# Substitutions in an antibody Fv against ribosomal protein bS20

The target is bacterial small ribosomal subunit protein bS20: MAQHQSAIKRIRQSERARLRNRNYKSQLRTAIKKLRNLENKEEAQNQYINVTSLLDKLANKGVIHANNAANQKSKLAHFVAGLS

The starting Fv, numbered sequentially along each chain: VH: EVQLQQSGAEIVRSGASVKLSCAASGFTSNDIEIHWVKQRPEQGLEWIGWIDLSDGDTAYAPKFQGKATMTADTSSNTAYLQLSRLTSEDTAVYFCNGFDRFLPPDANNYWGQGTTLTVSS VL: DVLMTQTPLSLPVSLGDQASISCRSSQSLDDPGGVSIFEWYLQKPGQSPKLLIYKVSKLYSGVPDRFSGSGSGTDFTLKISRVEAEDLGVYYCFQELDDLVTFGGGTKLEIK

Computed backbone of the complex, before any changes:
């Protein structure tokens, strides 16, 4: 079996991509948790910019769906607007 | 009113599997994160993992890799915990803990009542 | 894995006493590229745990101000300025780092 060399290569590339996507999702989750814990509106607005940039990056890479990114941005904007 | 309602007590034979549930009600969305926590008799809390009900994403404590499987039904806002190859070490109360991922943390933390699992030999 | 070590394991008190509970992590929980989550929970006998303090020092809704939390790095403390009967139970510290959670071993606050 001279092998499924191309199949093995695809499995390795798919695994590396899956690990990178998991790392990106973990970064997003952490950034959202940081935002949720801010009480100061100016700090929250700055973190919101960081979170929206990460959401856009992940949507452009196909890691999350564009509709999912838009929904999260909307919910986090509402959270920030509720801070005094 | 937000509630996490857990399934009833289970007595299951060693070597079998069991599936426990945690039904979320009163939340305004499916942006719920559920944590599963184990507590053996007279012992402390052990974290099993979390699941995001909106997309099924998970993380597991290393000790529970291969033992626990978390799943979710988004249409019913219900989280499930499946435990495989049960032994006496799995006899415990299992709690679910949940919150909306996008609400402030100061009044957004809920616990189910716990499910008692007894593994018989 | 982050290990969380609580001391003491048991803390007998008289009502009205001040109480102090320590939690020490095996690695710093300070912001190493993200927000680390540190919390305190109380579990009364026969009940589910309940959140007392989030973000190291913030009181959860409905928690009386006789509770306070402090700390950074690897050392965290929960204090009760004047213990009441409703405060009895087992206290757990909790951390989350890189999507993984660890509870401390618990501290039983009891009368005596």
């Amino acid at each position: 079996m001279a092998q499924h060399q191309s199949a093995i290569k695809r499995i390795r590339q798919s695994e590396r991509a899956r690990l990178r996507n998991r790392n990106y999702k973990s970064q997003l989750r952490t950034a959202i948790k940081k935002l949720r814990n801010l009480e100061n509106k100016e700090e929250a607005q700055n973190q919101y910019i960081n979170v929206t940039s990460l959401l856009d990056k992940l949507a452009n890479k196909g890691v999350i769906h564009a509709n999912n990114a838009a929904n999260q941005k909307s919910k986090l904007a509402h959270f920030v607007a509720g801070l005094s | 009113e937000v509630q996490l309602q857990q399934s009833g007590a289970e007595i299951v034979r060693s070597g079998a599997s069991v599936k426990l549930s945690c039904a979320a009600s009163g939340f305004t969305s499916n942006d719920i994160e559920i944590h599963w926590v184990k507590q053996r008799p007279e012992q402390g809390l052990e974290w099993i993992g979390w699941i995001d009900l909106s997309d099924g994403d998970t993380a597991y404590a290393p000790k529970f890799q291969g033992k626990a499987t978390m799943t979710a039904d988004t249409s019913s806002n219900t989280a499930y915990l499946q435990l495989s190859r049960l032994t006496s070490e799995d006899t415990a109360v299992y709690f679910c803990n949940g919150f909306d991922r996008f609400l402030p943390p100061d009044a957004n933390n809920y616990w189910g009542q716990g499910t008692t699992l007894t593994v018989s030999s | 894995d982050v290990l969380m070590t609580q001391t003491p394991l048991s803390l007998p008190v008289s009502l009205g006493d001040q109480a102090s509970i320590s939690c020490r992590s095996s690695q710093s929980l300070d912001d190493p590229g993200g927000v680390s989550i540190f919390e305190w929970y109380l579990q009364k006998p026969g009940q589910s745990p309940k959140l007392l303090i989030y973000k190291v020092s913030k009181l959860y809704s409905g928690v009386p101000d006789r509770f306070s939390g402090s700390g950074s790095g690897t050392d965290f403390t929960l204090k009760i300025s004047r213990v009441e009967a409703e405060d009895l139970g087992v206290y757990y510290c909790f951390q989350e780092l890189d999507d993984l959670v660890t509870f401390g071993g618990g501290t039983k606050l009891e009368i005596k």

All structures and binding outcomes here are computed predictions, not measurements.

## Heavy I34M + R101L

Problem: Heavy Ile34 has no steady target contact, and heavy Arg101 grazes target Ile32, Arg36 and Gln72. Does I34M + R101L leave binding intact?

Solution: No, predicted binding is severely impaired. Met34 makes no steady contact either, and Leu101 still grazes target Ile32 and Arg36. These contacts hardly explain the loss.

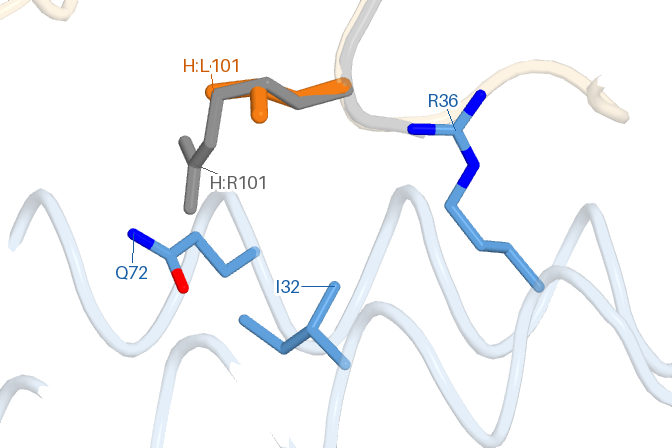
Heavy R101L beside target Ile32, Arg36 and Gln72, with the old side chain gray, the new one orange and target residues blue. These views use one predicted model apiece and draw its polar contacts as dashes; the text follows the consensus of the predictions, so the two can differ.

## Heavy S29W + light K58N

Problem: Heavy Ser29 brushes target Lys75, and light Lys58 forms a salt bridge with target Glu39. Does this pair give the target a stronger partner than the baseline?

Solution: No, a roughly equivalent one is predicted. Trp29 packs against Lys75 and Asn58 hydrogen-bonds to Glu39, while heavy Glu33 loses its bridge to target Lys33. Gains and losses may cancel.

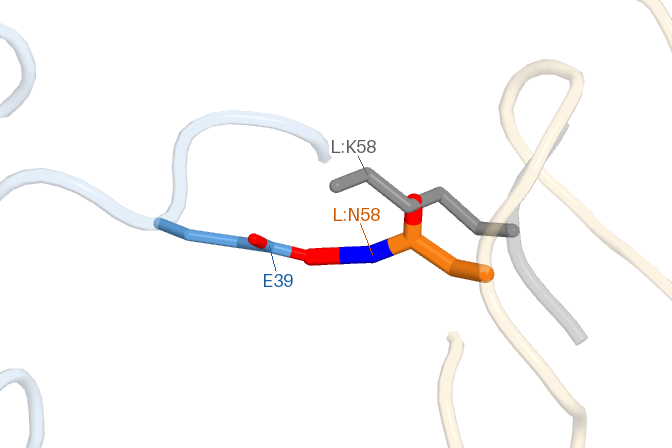
Light K58N near target Glu39.

## Heavy R101L

Problem: Heavy Arg101 lightly touches target Ile32, Arg36 and Gln72. What is the expected affinity change for R101L alone?

Solution: A large decrease is expected. Leu101 skims Ile32 and Arg36, and heavy Phe99 gains packing against target Lys33. The cause is unclear, but this substitution could account for the first design's loss by itself.

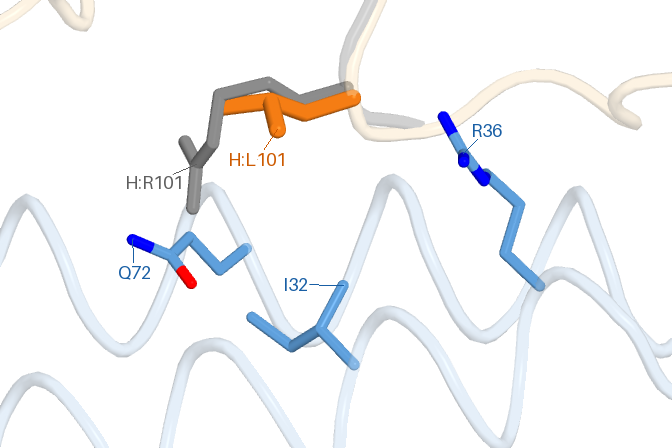
Heavy R101L with target Ile32, Arg36 and Gln72.

## Heavy W50E + light I37E

Problem: Heavy Trp50 lies against target Arg29, and light Ile37 has no steady contact. What happens to binding with glutamate at both?

Solution: It likely falls sharply. The complex cannot be placed with confidence, so new contacts are unknown. Losing the aromatic surface against Arg29 is one possible cause.

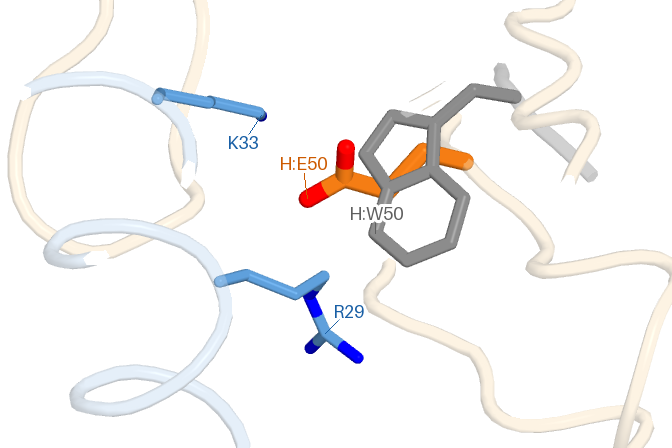
Heavy W50E with target Arg29 and Lys33.

## Heavy H35Y + D100L + P105K

Problem: Heavy His35 grazes target Arg29, heavy Asp100 and Pro105 graze target Arg36, and Pro105 also brushes target Asn37. Do these substitutions leave binding intact?

Solution: No, modelled binding is impaired. Tyr35 hydrogen-bonds to target Lys33, while Leu100 and Lys105 stay marginal. Removing an acid and adding a base near Arg36 may be electrostatically costly.

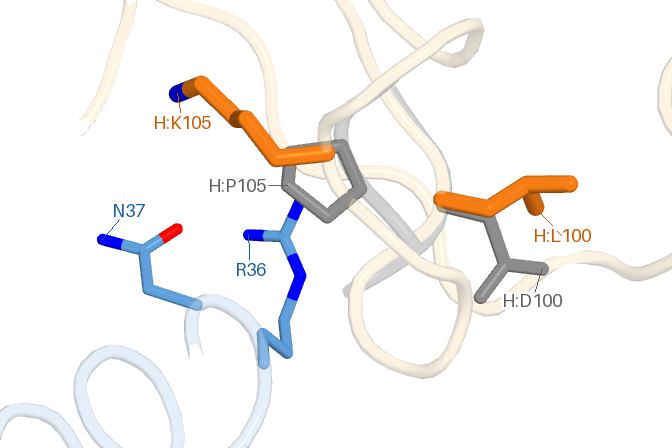
Heavy P105K and D100L near target Arg36 and Asn37.

## Heavy W50E + light V35W + K55L

Problem: Heavy Trp50 packs against target Arg29, and light Val35 against target Lys34. Light Lys55 rests on target Asn37 and hydrogen-bonds to its backbone. Does replacing all three make a stronger partner?

Solution: No, a much weaker one is predicted. Glu50 bridges to target Lys33, Trp35 covers target Thr30 and Lys34, and Leu55 keeps only the packing. Light Glu96 and Asp99 lose their bridges to Arg29, although heavy Asp57 gains one. Disruption around Arg29 may outweigh the gains.

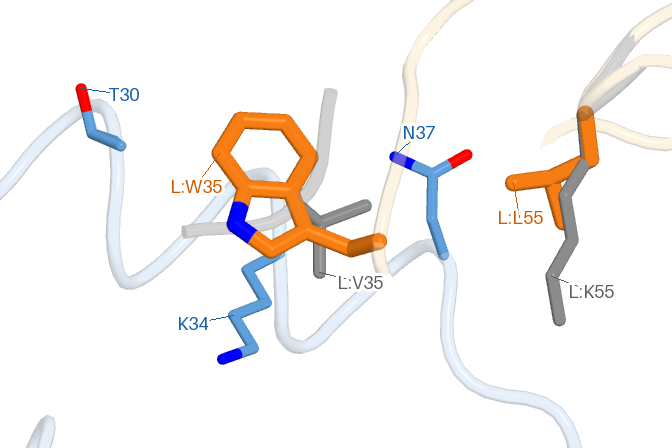
Light V35W and K55L near target Thr30, Lys34 and Asn37, with the old binder overlaid on the new pose.

## Heavy E33Y

Problem: Heavy Glu33, in CDR-H1, forms salt bridges with target Arg29 and Lys33. What affinity change is expected for E33Y?

Solution: A decrease is expected. Tyr33 packs against Arg29 but cannot pair with either charge. Light Glu96 also loses Arg29, and new bridges from heavy Asp57 and light Asp99 apparently fail to compensate.

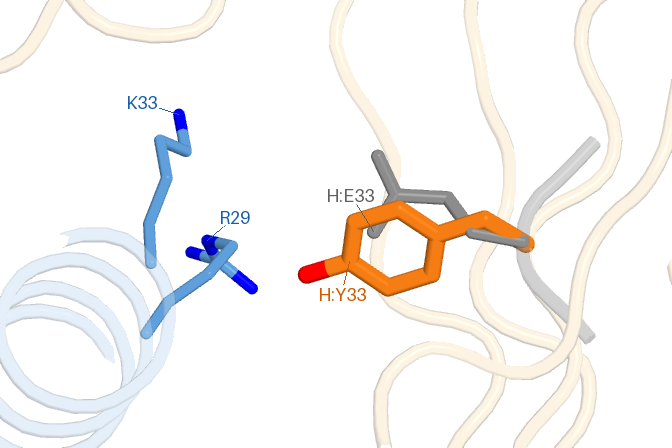
Heavy E33Y with target Arg29 and Lys33.

## Light D99S

Problem: Light Asp99, in CDR-L3, hydrogen-bonds to target Ser26 and bridges to target Arg29. What happens to binding with D99S?

Solution: It is predicted to drop. Ser99 offers only a hydrogen bond to Arg29, which suggests that the charge or the Ser26 contact matters.

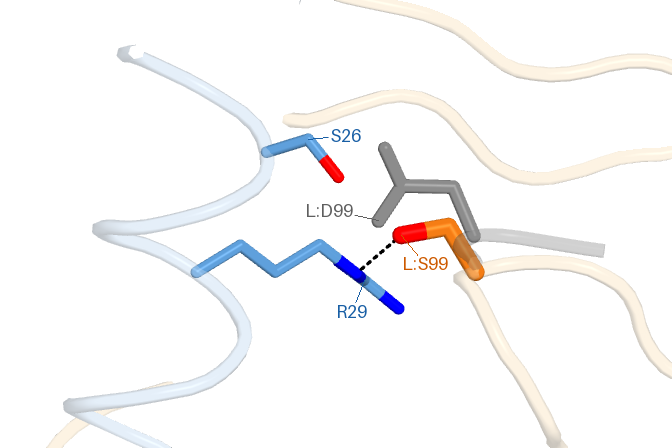
Light D99S with target Ser26 and Arg29.

## Heavy S29F + R101I + light K58R

Problem: Heavy Ser29 brushes target Lys75, heavy Arg101 grazes target Ile32, Arg36 and Gln72, and light Lys58 pairs with target Glu39. Does binding survive these substitutions intact?

Solution: No, computed binding weakens. Phe29 packs against Lys75, Ile101 makes a backbone hydrogen bond to Arg36, and Arg58 keeps the bridge. Nothing here clearly explains the decline.

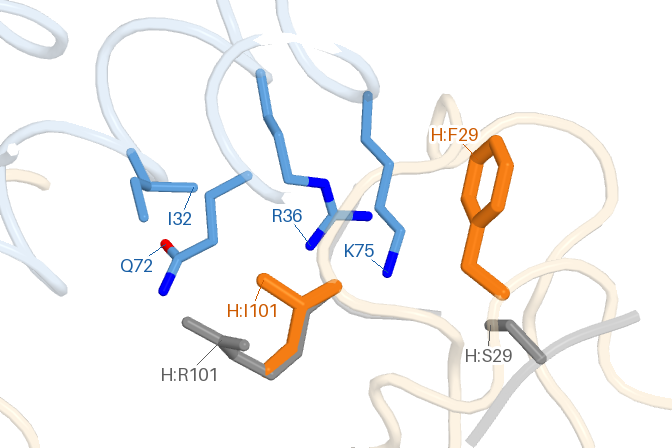
Heavy R101I and S29F with target Ile32, Arg36, Gln72 and Lys75.

## Heavy D57L + F99E + R101L

Problem: Heavy Asp57 brushes target Lys25, heavy Phe99 packs against target Arg36, and heavy Arg101 grazes target Ile32, Arg36 and Gln72. Is this design a stronger partner than the baseline?

Solution: Yes, it is predicted to be stronger, and becomes the baseline. Leu57 packs against target Arg22 and Lys25, and Glu99 bridges to Arg36. Leu101 adds packing and a backbone hydrogen bond to Arg36. Since R101L alone was harmful, its companions probably offset it or change how it sits.

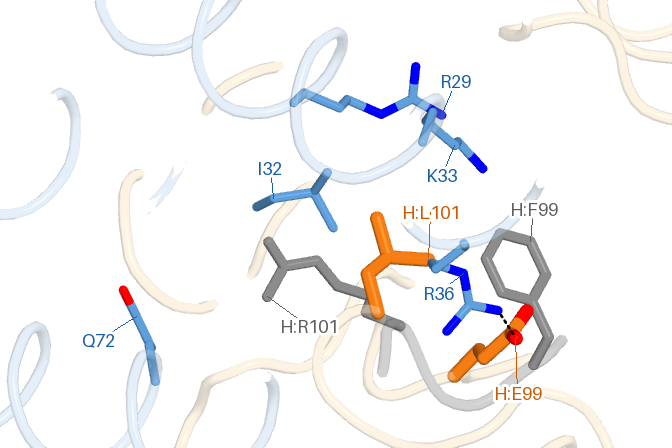
Heavy R101L and F99E with target Arg29, Ile32, Lys33, Arg36 and Gln72.

## Heavy S29D + L57A + E99L

Problem: Heavy Ser29 now hydrogen-bonds to target Lys75, heavy Leu57 covers target Arg22 and Lys25, and heavy Glu99 pairs with target Arg36. What affinity change is expected on replacing them?

Solution: A large decrease is expected. Asp29 bridges to Lys75 and hydrogen-bonds to target Asn71, but Ala57 reaches only Lys25 and Leu99 has no steady contact. Heavy Pro104 also leaves target Phe79. The lost Arg36 bridge and reduced packing plausibly dominate.

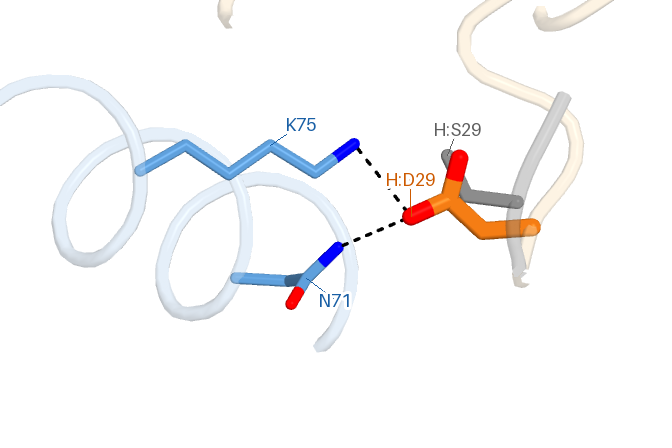
Heavy S29D with target Asn71 and Lys75.

## Heavy L57F

Problem: Heavy Leu57, in CDR-H2, packs against target Arg22 and Lys25. What happens to binding with L57F?

Solution: It is predicted to rise, and Phe57 joins the baseline. The ring also reaches target Asn21 and Val63, while heavy Asp52 and Asp55 gain bridges to Lys25. A broader nonpolar face probably suits the long aliphatic stems of arginine and lysine.

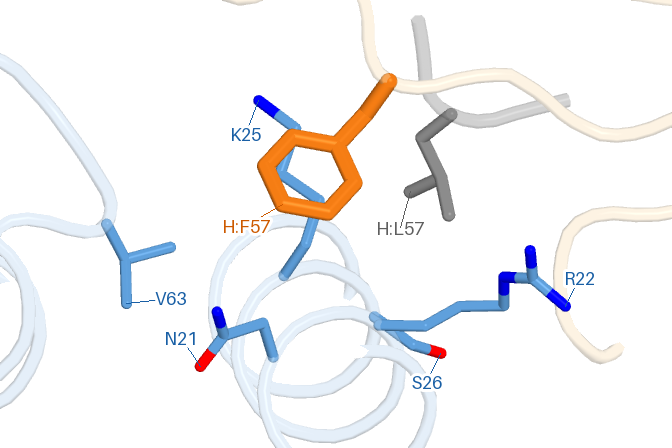
Heavy L57F with target Asn21, Arg22, Lys25, Ser26 and Val63.

## Heavy S54G + F57D

Problem: Heavy Ser54 grazes target Asn68 and Gln72, and heavy Phe57 covers target Asn21, Arg22, Lys25 and Val63. Does S54G + F57D leave binding intact?

Solution: No, predicted binding suffers greatly. Gly54 has no steady contact, Asp57 bridges to Arg22, and heavy Asp52 loses Lys25. A salt bridge seems a poor trade for the ring's packing, though glycine may contribute.

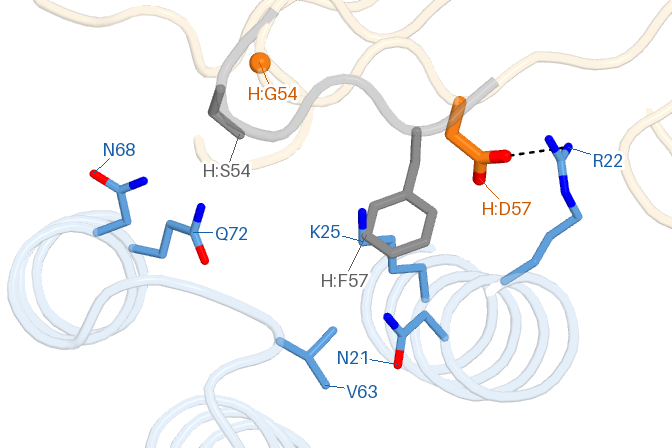
Heavy F57D and S54G with target Asn21, Arg22, Lys25, Val63, Asn68 and Gln72.

## Heavy D55Y + F57L

Problem: Heavy Asp55 bridges to target Lys25, which heavy Phe57 covers along with target Asn21, Arg22 and Val63. Does this pair make a stronger partner?

Solution: No, the prediction is about level, so the baseline stands. Tyr55 packs against target Lys25, Leu28, Ile64 and Gln72, hydrogen-bonding to Lys25 and Gln72. Leu57 touches target Arg22, Lys25, Ser26 and Arg29. Tyrosine may make up for losing Phe57 and two bridges to Lys25.

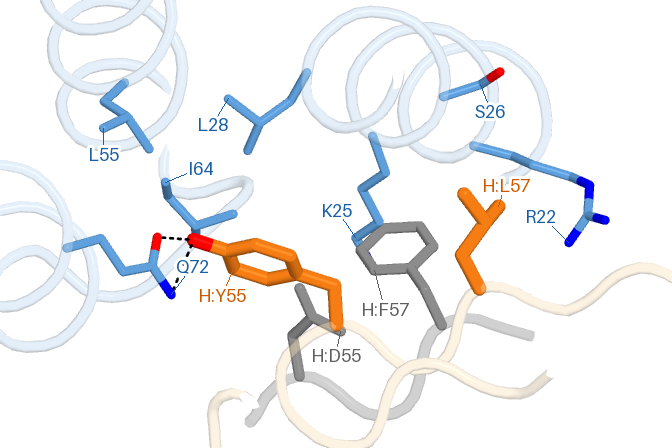
Heavy D55Y and F57L with target Arg22, Lys25, Ser26, Leu28, Leu55, Ile64 and Gln72.

## Heavy D52I + F102P

Problem: Heavy Asp52 packs against and bridges to target Lys25. Heavy Phe102 rests on target Ile32, Gln72, Lys75 and Leu76. What affinity change is expected?

Solution: An increase is expected, and both substitutions enter the baseline. Ile52 only grazes target Arg29, and Pro102 keeps all the packing except Ile32. Heavy Thr28, Ser29 and Asn30 gain hydrogen bonds to target Lys75, Asn71 and Asn68, respectively. Proline may stiffen CDR-H3 and let CDR-H1 settle closer, but neither substitution is tested alone.

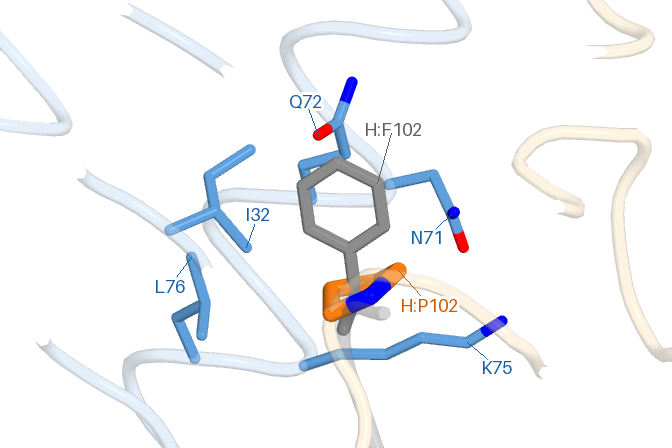
Heavy F102P with target Ile32, Asn71, Gln72, Lys75 and Leu76.

## Heavy F57N + P102A + light D99E

Problem: Heavy Phe57 now covers target Arg22, Lys25 and Ser26, and heavy Pro102 covers target Gln72, Lys75 and Leu76. Light Asp99 holds target Ser26 and Arg29. What happens to binding when all three change?

Solution: It likely declines. Asn57 hydrogen-bonds to Arg22 but packs only against Lys25, Ala102 loses Gln72, and Glu99 moves its bridge from Arg29 to Arg22. Thinner packing and the shifted bridge could both contribute.

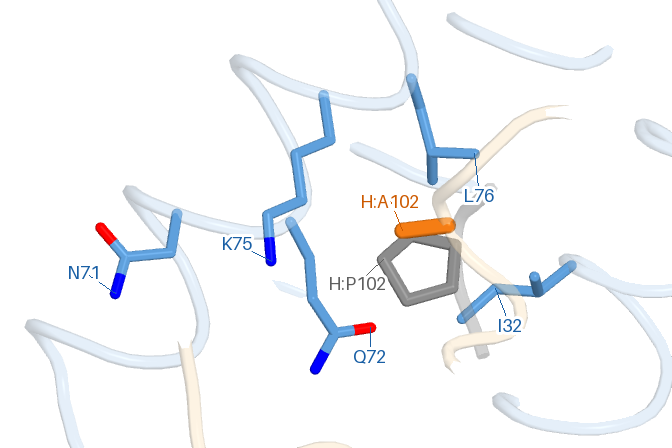
Heavy P102A with target Ile32, Asn71, Gln72, Lys75 and Leu76.

## Heavy E33N + F57N + light E96D

Problem: Heavy Glu33 and light Glu96 each bridge to target Arg29 and Lys33, while heavy Phe57 covers target Arg22, Lys25 and Ser26. Do these substitutions leave binding intact?

Solution: No, modelled binding is badly impaired. Asp96 keeps both bridges, but Asn33 only packs against and hydrogen-bonds to Arg29, and Asn57 retains only Lys25. Heavy residues 28 to 30 also lose hydrogen bonds. Removing the acid and the ring is the likeliest cause.

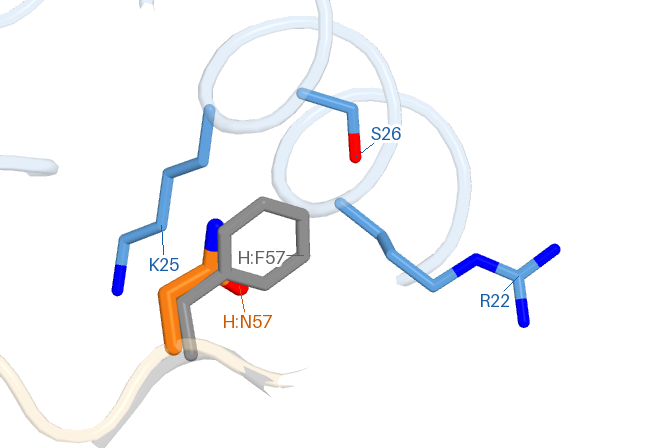
Heavy F57N with target Arg22, Lys25 and Ser26.

## Heavy N108G + light V35T

Problem: Heavy Asn108 brushes target Arg36, and light Val35 packs against target Thr30, Lys33 and Lys34. Does this pair give the target a stronger partner?

Solution: No, a weaker one is predicted. Gly108 has no steady contact, Thr35 loses Lys33, and heavy Leu101 comes off target Ile32 and Lys33. A looser CDR-H3 or a more polar light residue 35 may be responsible.

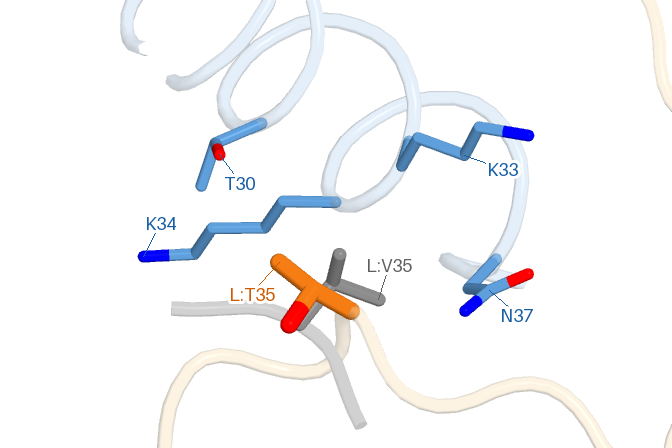
Light V35T with target Thr30, Lys33, Lys34 and Asn37.

## What bS20 wants from a binder

The best design carries heavy D52I + D57F + F99E + R101L + F102P and an unchanged light chain. It is predicted to bind far better than the start, with a confidently modelled interface.

Its sequence: VH: EVQLQQSGAEIVRSGASVKLSCAASGFTSNDIEIHWVKQRPEQGLEWIGWIILSDGFTAYAPKFQGKATMTADTSSNTAYLQLSRLTSEDTAVYFCNGEDLPLPPDANNYWGQGTTLTVSS VL: DVLMTQTPLSLPVSLGDQASISCRSSQSLDDPGGVSIFEWYLQKPGQSPKLLIYKVSKLYSGVPDRFSGSGSGTDFTLKISRVEAEDLGVYYCFQELDDLVTFGGGTKLEIK

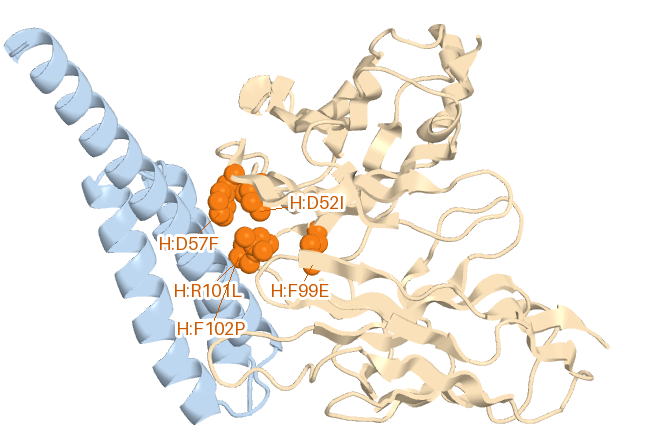
The final complex, with the target pale blue, the binder pale orange and side chains that differ from the start as orange spheres.

The predictions favor acids facing this basic, helical surface: heavy Glu33 and light Glu96 and Asp99 around target Arg29 and Lys33, and heavy Glu99 at target Arg36. Single substitutions support heavy Glu33 and light Asp99 most directly.

They also favor broad aromatic packing, from heavy Phe57 over target Arg22 and Lys25 and probably from heavy Trp50 against target Arg29. In the best design, heavy Pro102 fits against target Gln72, Lys75 and Leu76, while polar heavy residues 28 to 31 hydrogen-bond along the same helix.

Predicted binding argues against neutralizing the central acids, placing small or polar residues at heavy 57, or introducing heavy Leu101 alone. Extra negative charge is no general remedy, since the designs that substitute an acid for heavy Trp50 or Phe57 all fare much worse.